# A nanobody against a GSKIP-domain protein: mutants across one helical surface

## The surface under the binder

The binder covered a mostly helical face of the target. Its middle was greasy, built from leucines, a cysteine and aromatic rings, while acidic and basic side chains crowded its edges. A nanobody on such a surface has to bury apolar side chains in the middle and match charges around them.

The target was the GSKIP domain-containing protein from Digenea. Every structure and every outcome described here was computed; nothing was measured at the bench.

Target sequence: MDAPIVSDGLSELNRSPEDDDNKLCSVEAEAAIKEVAFGVKHIVRASDSLPYTDSLAYLNVTTLEDKKMCIEISARGFCPVGEEYDKVTDNAQESEYYETIYALLSARSTLFRDQFSRRLCDRLEALKDPDPSG

Starting nanobody: EVQLVESGGGLVQAGGSLRLSCAASGFTISRYITTWYRQAPGKEREWVAAIFNSEVIIYADSVKGRFTISRDNSKNTVYLQMNSLKPEDTAVYYCNVLRFRFGSLTPAYWGQGTQVTVSS

In silico complex, binder last:
Amino acid sequence: MDAPIVSDGLSELNRSPEDDDNKLCSVEAEAAIKEVAFGVKHIVRASDSLPYTDSLAYLNVTTLEDKKMCIEISARGFCPVGEEYDKVTDNAQESEYYETIYALLSARSTLFRDQFSRRLCDRLEALKDPDPSG
Amino acid sequence: EVQLVESGGGLVQAGGSLRLSCAASGFTISRYITTWYRQAPGKEREWVAAIFNSEVIIYADSVKGRFTISRDNSKNTVYLQMNSLKPEDTAVYYCNVLRFRFGSLTPAYWGQGTQVTVSS
């Protein structure tokens, strides 16, 4: 139950999940760029004029629908703060915060949601008979 | 300490209902994909339902329309509501937590399972 690549799950969960989830905002942003590339047209760090620090970071996304958004990453989570690159709107604080970039994009992009759900189904079919012992 | 605790199994008549619970401690369950699997005697283990959030929920064809997966984040618990139960639903049901990373699922933690028996 401790294989490194196809892990038994115990080593991933026995690393504190809070340590993974409490990573610095700029590190979270870099991970998000890599994690969701499959389901968006473009995702990059926002302009140098916006913070990219341990406590606050911004991303620009173009969805598969060709919709643009600016995403804030903070201790509160992921928040869509604008509908243009590098723009934080006055109403941003009324926006919903999401726990993960997957949650945000699945709520805000139907095509991302479809891609994510398809990949999940495909991967579950590949794991349809995981050995309970391992 | 990280734990997944399944409960809610039992004996029920065909057509009846049961609700299974998968309670997590030591980590935030909503950051992972929770999947219910089942294994009947002599059969391969099979997935039946998975939830990431309210927007991303999938079901195996054999249970669509009868089973509903849900999550209560305040209780850090995932549920499987099983309605219109049939004898072929008899199995040990397992809760599994998976991480979706870089387009792949990383197998995570398994519970010990809960027995569901549906009598005809």

Residues were numbered sequentially along each chain, so antibody numbering schemes do not apply.

In the starting model, the binder's Phe52 and Val56 (CDR2) and Phe100 (CDR3) met the target's Phe116, and the two phenylalanines also reached Tyr102. Ile33, Ile58 and Leu105 lined the target's stretch from Leu120 to Leu127. Around them, binder Arg31 paired with target Asp21, Glu55 with Arg113, and Arg101 with Glu35. Each mutant below was compared with the running best, which at the outset was this starting design.

## The leucine stretch and the aromatic pocket

The opening mutant combined p.Thr35Leu in CDR1 with p.Pro107Gln in CDR3. Thr35 had rested against target Leu124, and Pro107 against Leu127. The pair brought a large predicted loss, so the running best stayed as it was. The model no longer placed the binder reliably, which left no contacts to interpret. Gln107 did swap an apolar side chain for a polar one beside a leucine, but the loss cannot be assigned to either substitution.

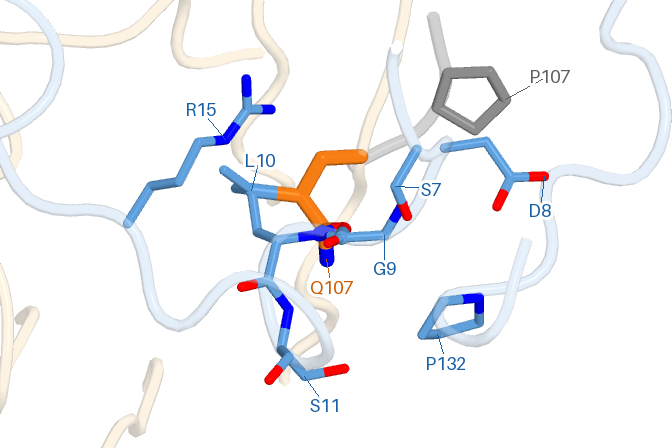
Close-up of p.Pro107Gln with target residues Ser7, Asp8, Gly9, Leu10, Ser11, Arg15 and Pro132; the old side chain is gray, the new one orange and the target's residues blue. These views use one predicted model apiece and draw its polar contacts as dashes; the description keeps to bonds found in a majority of the models.

The next mutant carried p.Ser104Ile and p.Leu105Met, neighbors in CDR3. Ser104 had made only slight contact with target Arg123, whereas Leu105 had nestled among Leu120, Arg123, Leu124 and Leu127. In silico the mutant performed about level with the running best and was not adopted. Ile104 found no lasting partner. Met105 kept Leu120 and Arg123, added Phe116, and hydrogen-bonded to Arg123 through its own backbone. Methionine is also apolar, which probably explains why the exchange was tolerated.

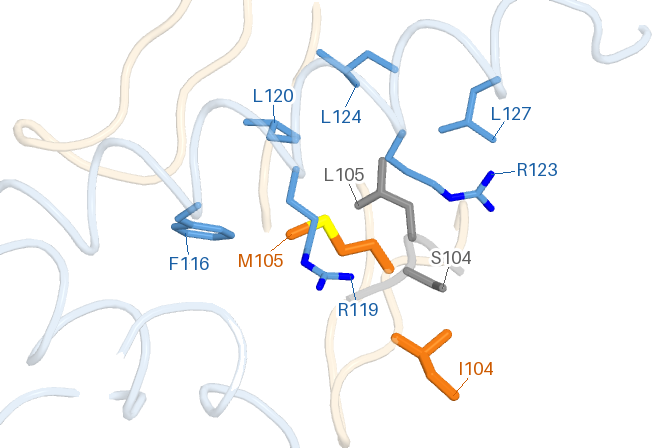
Close-up of p.Leu105Met and p.Ser104Ile with target residues Phe116, Arg119, Leu120, Arg123, Leu124 and Leu127.

In p.Phe100Tyr, the substitution fell on a CDR3 ring that had sat among target Phe38, Tyr102, Phe116 and Arg119. No clear change in predicted binding followed, and Phe100 was retained. Tyr100 still met Tyr102 and Phe116 and formed a hydrogen bond with Arg119, but the binder shifted, and Thr35 and Leu105 lost contacts with Leu124 and Leu127. The new polar bond may simply have offset those apolar losses.

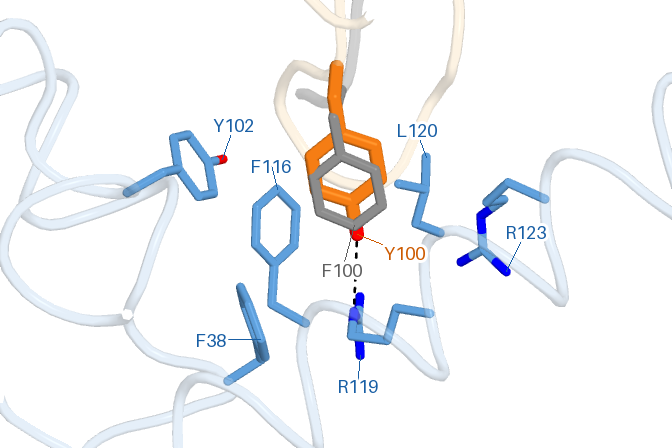
Close-up of p.Phe100Tyr with target residues Phe38, Tyr102, Phe116, Arg119, Leu120 and Arg123.

## The charged rim

Two CDR1 substitutions came together next, p.Gly26Leu and p.Arg31Lys. Gly26 had only brushed target Pro17; Arg31 had lain along Asp21 in a salt bridge. This mutant neither outperformed nor underperformed the running best to any clear degree, and it was set aside. Leu26 held no stable contact, and Lys31 came only lightly near Asp21 and Glu99. The positive charge remained, but its close pairing did not, which suggests that the salt bridge contributed little to the prediction.

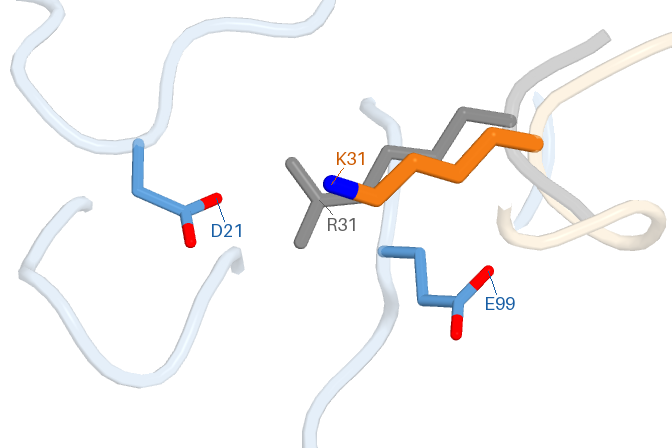
Close-up of p.Arg31Lys with target residues Asp21 and Glu99.

Phe102 of CDR3 had lain over target Lys34 and Glu35 before p.Phe102Asn replaced it. Predicted binding was essentially unchanged, and the phenylalanine stayed. Asn102 made only marginal contact with the same two residues, while the side chain of binder Arg31 gained a hydrogen bond to the backbone of Glu99. A ring beside two charged residues was probably not buried deeply enough to matter much.

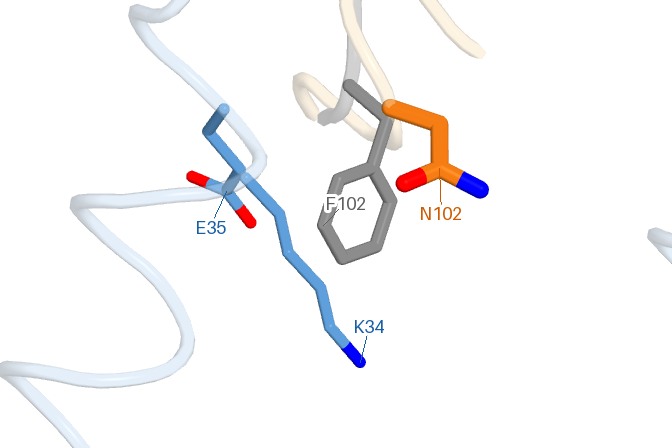
Close-up of p.Phe102Asn with target residues Lys34 and Glu35.

The following mutant joined p.Ile58Arg in CDR2 to p.Tyr109Gly in CDR3. Ile58 had filled a space among target Leu120, Cys121 and Leu124, and Tyr109 had covered Leu10 and Leu13. Together the substitutions were predicted to diminish binding severely, and neither was kept. Arg58 held on to Cys121 alone, Gly109 had little left to offer Leu10, and the binder moved. A charge among apolar residues and the loss of a large ring are both plausible causes, but the pair does not separate them.

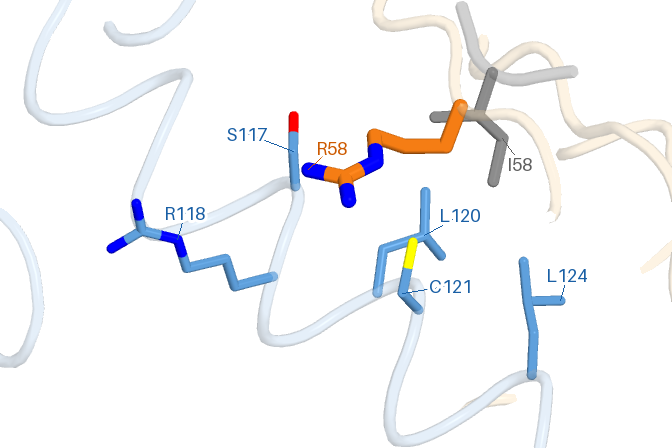
Close-up of p.Ile58Arg with target residues Ser117, Arg118, Leu120, Cys121 and Leu124.

With p.Arg101Asn, a CDR3 arginine that had formed a salt bridge with target Glu35 became a neutral, shorter residue. The predicted effect was negligible, and Arg101 remained in place. Asn101 hardly reached Glu35. The salt bridge was evidently not decisive in the model, perhaps because a charge pair at the rim gains little overall.

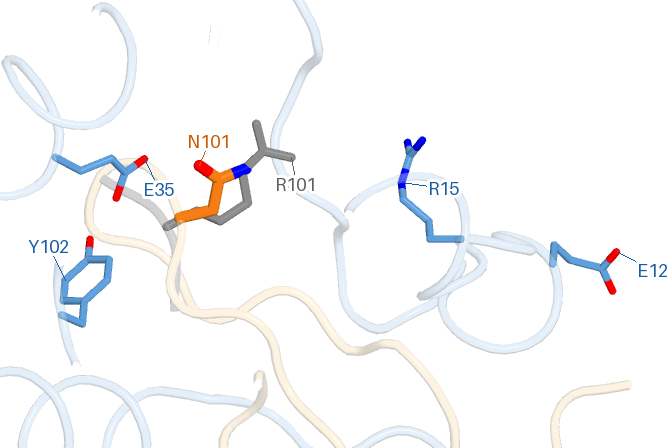
Close-up of p.Arg101Asn with target residues Glu12, Arg15, Glu35 and Tyr102.

## CDR1 and CDR2 over the helices

Another double mutant, p.Arg31Ala with p.Glu55Asn, removed two charges at once. Arg31 had paired with target Asp21; Glu55 had contacted Ser106 and formed a salt bridge with Arg113. It underperformed in silico by a wide margin, and the running best was unchanged. No dependable placement emerged, so the new contacts are unknown. Because lysine at position 31 had been tolerated without the close salt bridge, losing Glu55 is one candidate cause, but no mutant tested it alone.

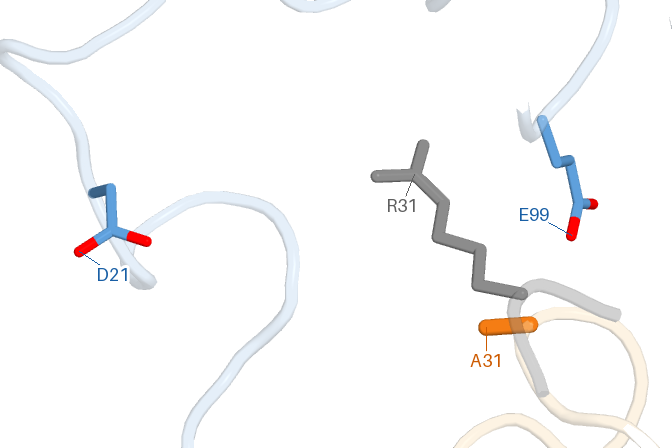
Close-up of p.Arg31Ala with target residues Asp21 and Glu99.

The mutant p.Phe52Leu plus p.Phe102Asn altered a ring in CDR2 and another in CDR3. Phe52 had covered target Tyr102, Ala103 and Phe116, and Phe102 had covered Lys34 and Glu35. Predicted binding came out roughly equal, and both phenylalanines were retained. After a shift in the pose, Leu52 still met Tyr102 and Phe116, and the backbone of Asn102 hydrogen-bonded to Glu35. Leucine's apolar character may have preserved enough of the contact here.

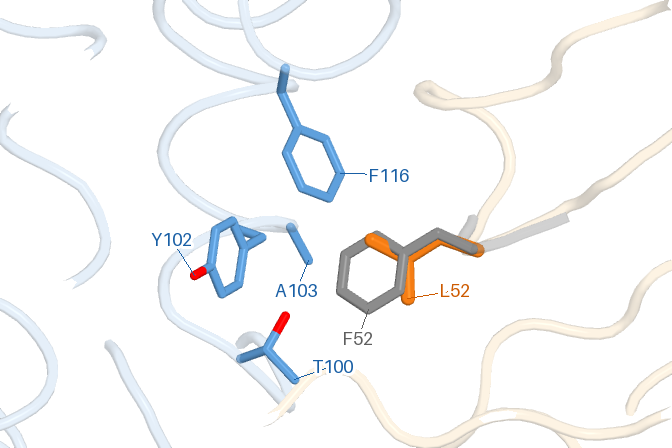
Close-up of p.Phe52Leu with target residues Thr100, Tyr102, Ala103 and Phe116.

Next came p.Ile33Leu in CDR1 with p.Ser104Glu in CDR3. Ile33 had rested on target Leu120, and Ser104 had only grazed Arg123. This mutant outperformed the running best in silico, a plain gain, and both substitutions were carried forward. Leu33 touched Leu124 as well as Leu120, and binder Phe100 also gained Leu120. Glu104 showed no lasting contact in this model. The wider apolar contact probably helped, though the pair leaves the credit undivided.

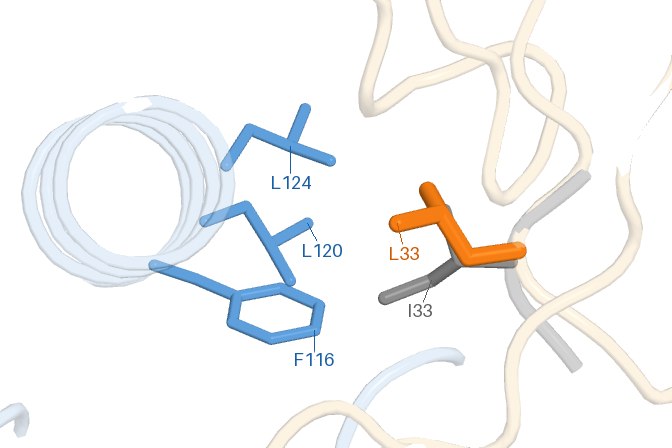
Close-up of p.Ile33Leu with target residues Phe116, Leu120 and Leu124.

## The CDR3 loop and its neighbors

On this new background, p.Leu98Phe and p.Arg99Lys were introduced together. Leu98 had only skimmed target Leu127, and Arg99 had made faint contact with Glu12 and Pro17. The result was no clear predicted change, and neither substitution was carried forward. Phe98 spread over Leu124, Leu127 and Pro130, whereas Lys99 lost any stable contact. Why the added apolar contact brought no benefit is not evident from the model.

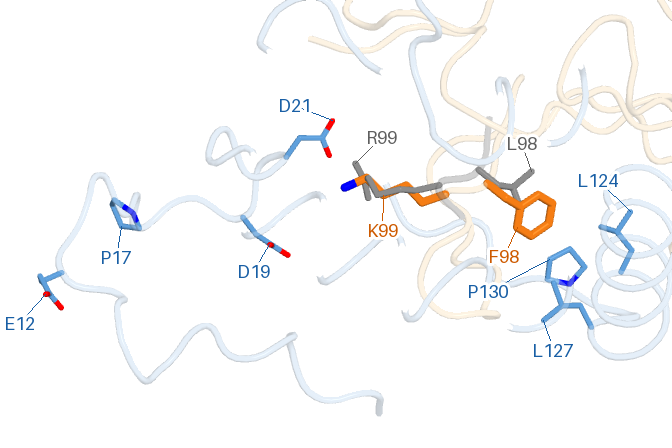
Close-up of p.Arg99Lys and p.Leu98Phe with target residues Glu12, Pro17, Asp19, Asp21, Leu124, Leu127 and Pro130.

Gly103 had touched the target through a backbone hydrogen bond to Arg123, and p.Gly103Leu gave it a side chain. Predicted binding held steady, and the glycine was retained. Leu103 reached Phe38 while its backbone kept the bond to Arg123, but binder Tyr32 lost Pro17. One apolar contact may have been traded for another.

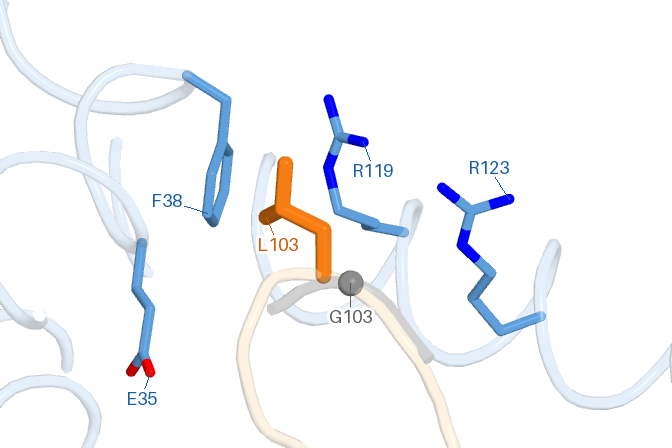
Close-up of p.Gly103Leu with target residues Glu35, Phe38, Arg119 and Arg123.

The same p.Gly103Leu then appeared beside p.Phe100Val. Phe100 had been in contact with target Tyr102, Phe116 and Leu120, and Gly103 again offered its backbone to Arg123. The mutant was predicted to bind about as well as the running best, which was left unaltered. Val100 kept all three partners, and Leu103 met Phe38, Phe116 and Arg119 with its backbone bond intact. An apolar side chain at position 100 may suffice without a ring, although Leu103 could have compensated.

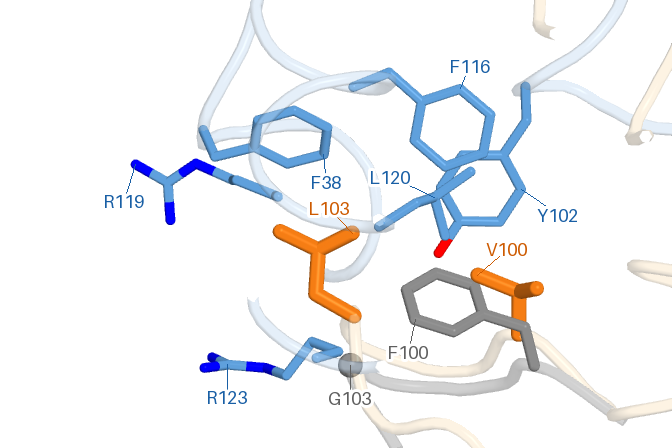
Close-up of p.Phe100Val and p.Gly103Leu with target residues Phe38, Tyr102, Phe116, Arg119, Leu120 and Arg123.

## The CDR2 ring and the edge of CDR1

Now p.Phe52Leu was tried alone, against the Phe52 that covered target Tyr102, Ala103 and Phe116. It gave a plain predicted loss, and Phe52 stayed. Leu52 kept only Phe116, although binder Asn53 picked up Ala103. Losing the ring's broad contact with Tyr102 probably cost more here than in the earlier double mutant, where Leu52 had kept that tyrosine.

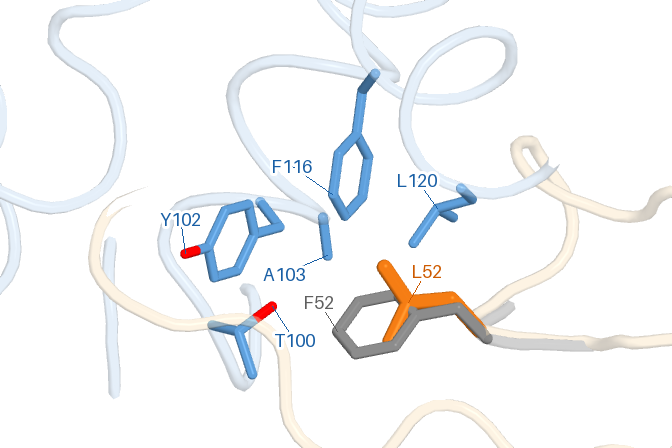
Close-up of p.Phe52Leu with target residues Thr100, Tyr102, Ala103, Phe116 and Leu120.

In CDR1, p.Phe27Lys replaced a phenylalanine that had no lasting contact with the target. The substitution was predicted to boost binding plainly, and Lys27 joined the running best. Lys27 made no stable contact either; Arg31 gained target Thr100, while Tyr32 lost Pro17. These contacts do not explain the gain. A positive charge near the acidic run from Glu18 to Asp21 might help at longer range, but that is a tentative inference.

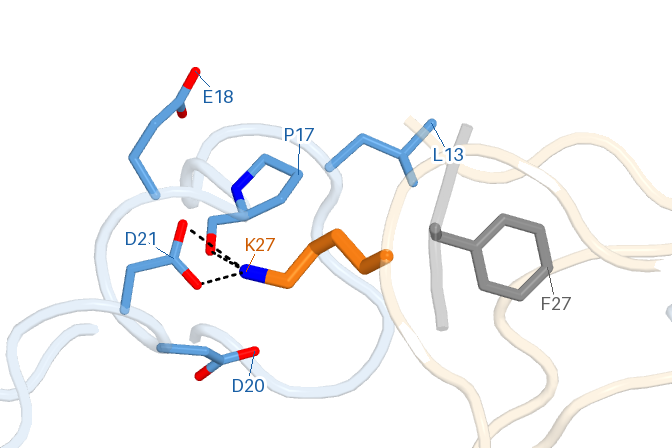
Close-up of p.Phe27Lys with target residues Leu13, Pro17, Glu18, Asp20 and Asp21.

On the updated background, p.Gly103Leu was examined once more; Gly103 now lay only loosely near target Arg119 and Arg123. Again there was no clear predicted gain or loss, and glycine remained. Leu103 reached Phe38 and its backbone bonded to Arg123, while Arg99 gained Glu18. However, binder Glu104 lost a salt bridge with Arg123, which may have cancelled the added contact.

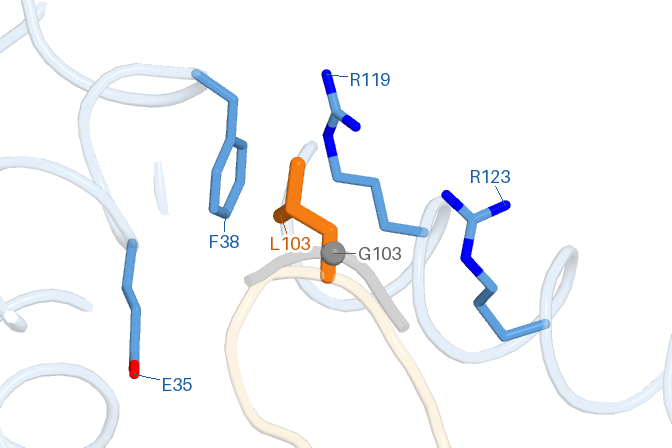
Close-up of p.Gly103Leu with target residues Glu35, Phe38, Arg119 and Arg123.

The substitution p.Val56Ile enlarged a CDR2 side chain that had rested on target Phe116. A large predicted loss resulted, and valine was kept. Ile56 actually touched more of the target, adding Tyr102 and Ser106, but Ile58 lost Leu124 and Arg31 lost Thr100. The slightly bulkier side chain may have disturbed its neighbors.

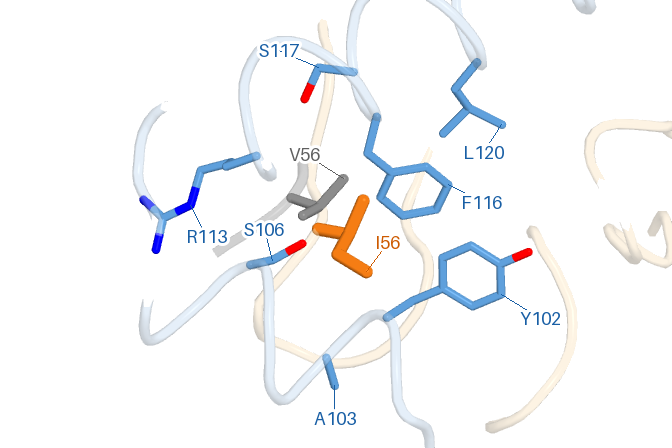
Close-up of p.Val56Ile with target residues Tyr102, Ala103, Ser106, Arg113, Phe116, Ser117 and Leu120.

Finally, p.Phe52Lys put a charge where the ring had met target Tyr102 and Phe116. The mutant underperformed heavily in silico, and Phe52 was retained. Lys52 kept only a trace of contact with Tyr102. The binder shifted, and Glu55 lost its salt bridge with Arg113, though Glu104 gained one with Arg119. A charged, non-aromatic side chain was probably a poor match for two target rings.

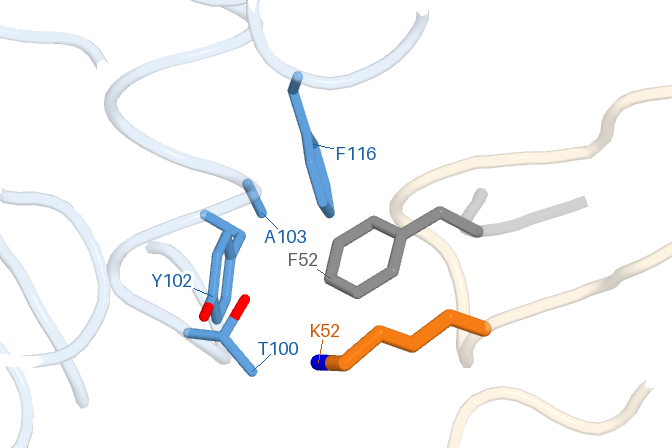
Close-up of p.Phe52Lys with target residues Thr100, Tyr102, Ala103 and Phe116.

The overall best design therefore carried p.Phe27Lys, p.Ile33Leu and p.Ser104Glu, with a large predicted gain over the start. Its modelled interface deserved only moderate confidence.

Final nanobody: EVQLVESGGGLVQAGGSLRLSCAASGKTISRYLTTWYRQAPGKEREWVAAIFNSEVIIYADSVKGRFTISRDNSKNTVYLQMNSLKPEDTAVYYCNVLRFRFGELTPAYWGQGTQVTVSS

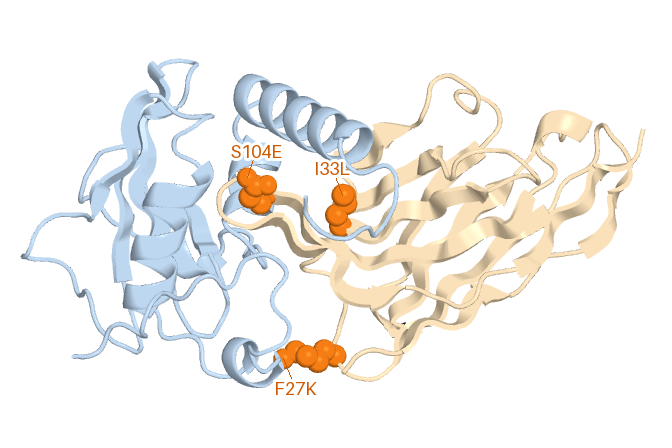
The whole final complex, with the target in pale blue, the binder in pale orange and the side chains that differ from the start as orange spheres.

## What this target wants from a binder

The predictions favored an apolar center. Position 52 called for an aromatic ring facing Tyr102 and Phe116: leucine gave mixed results and lysine did badly. Position 56 favored compact valine over isoleucine. Position 100 accepted phenylalanine or tyrosine, and valine when Leu103 was also present. Leucine at 33 suited Leu120 and Leu124, though its gain was shared with Glu104, which paired with Arg123 in the final model. Apolar residues at 58, 105 and 107 fitted the same leucine-rich stretch; arginine at 58 and glutamine at 107 appeared only in failing pairs, so those warnings remain provisional.

At the rim, lysine at 27 was favored for reasons the contacts did not show. Keeping Glu55 opposite Arg113 seemed prudent, though unproven. Positions 101, 102 and 103 tolerated the changes tried, and Arg31 tolerated lysine. For a new binder, the predictions favored filling the center with well-sized apolar and aromatic side chains, keeping charges out of it, and not counting on every rim salt bridge to add affinity.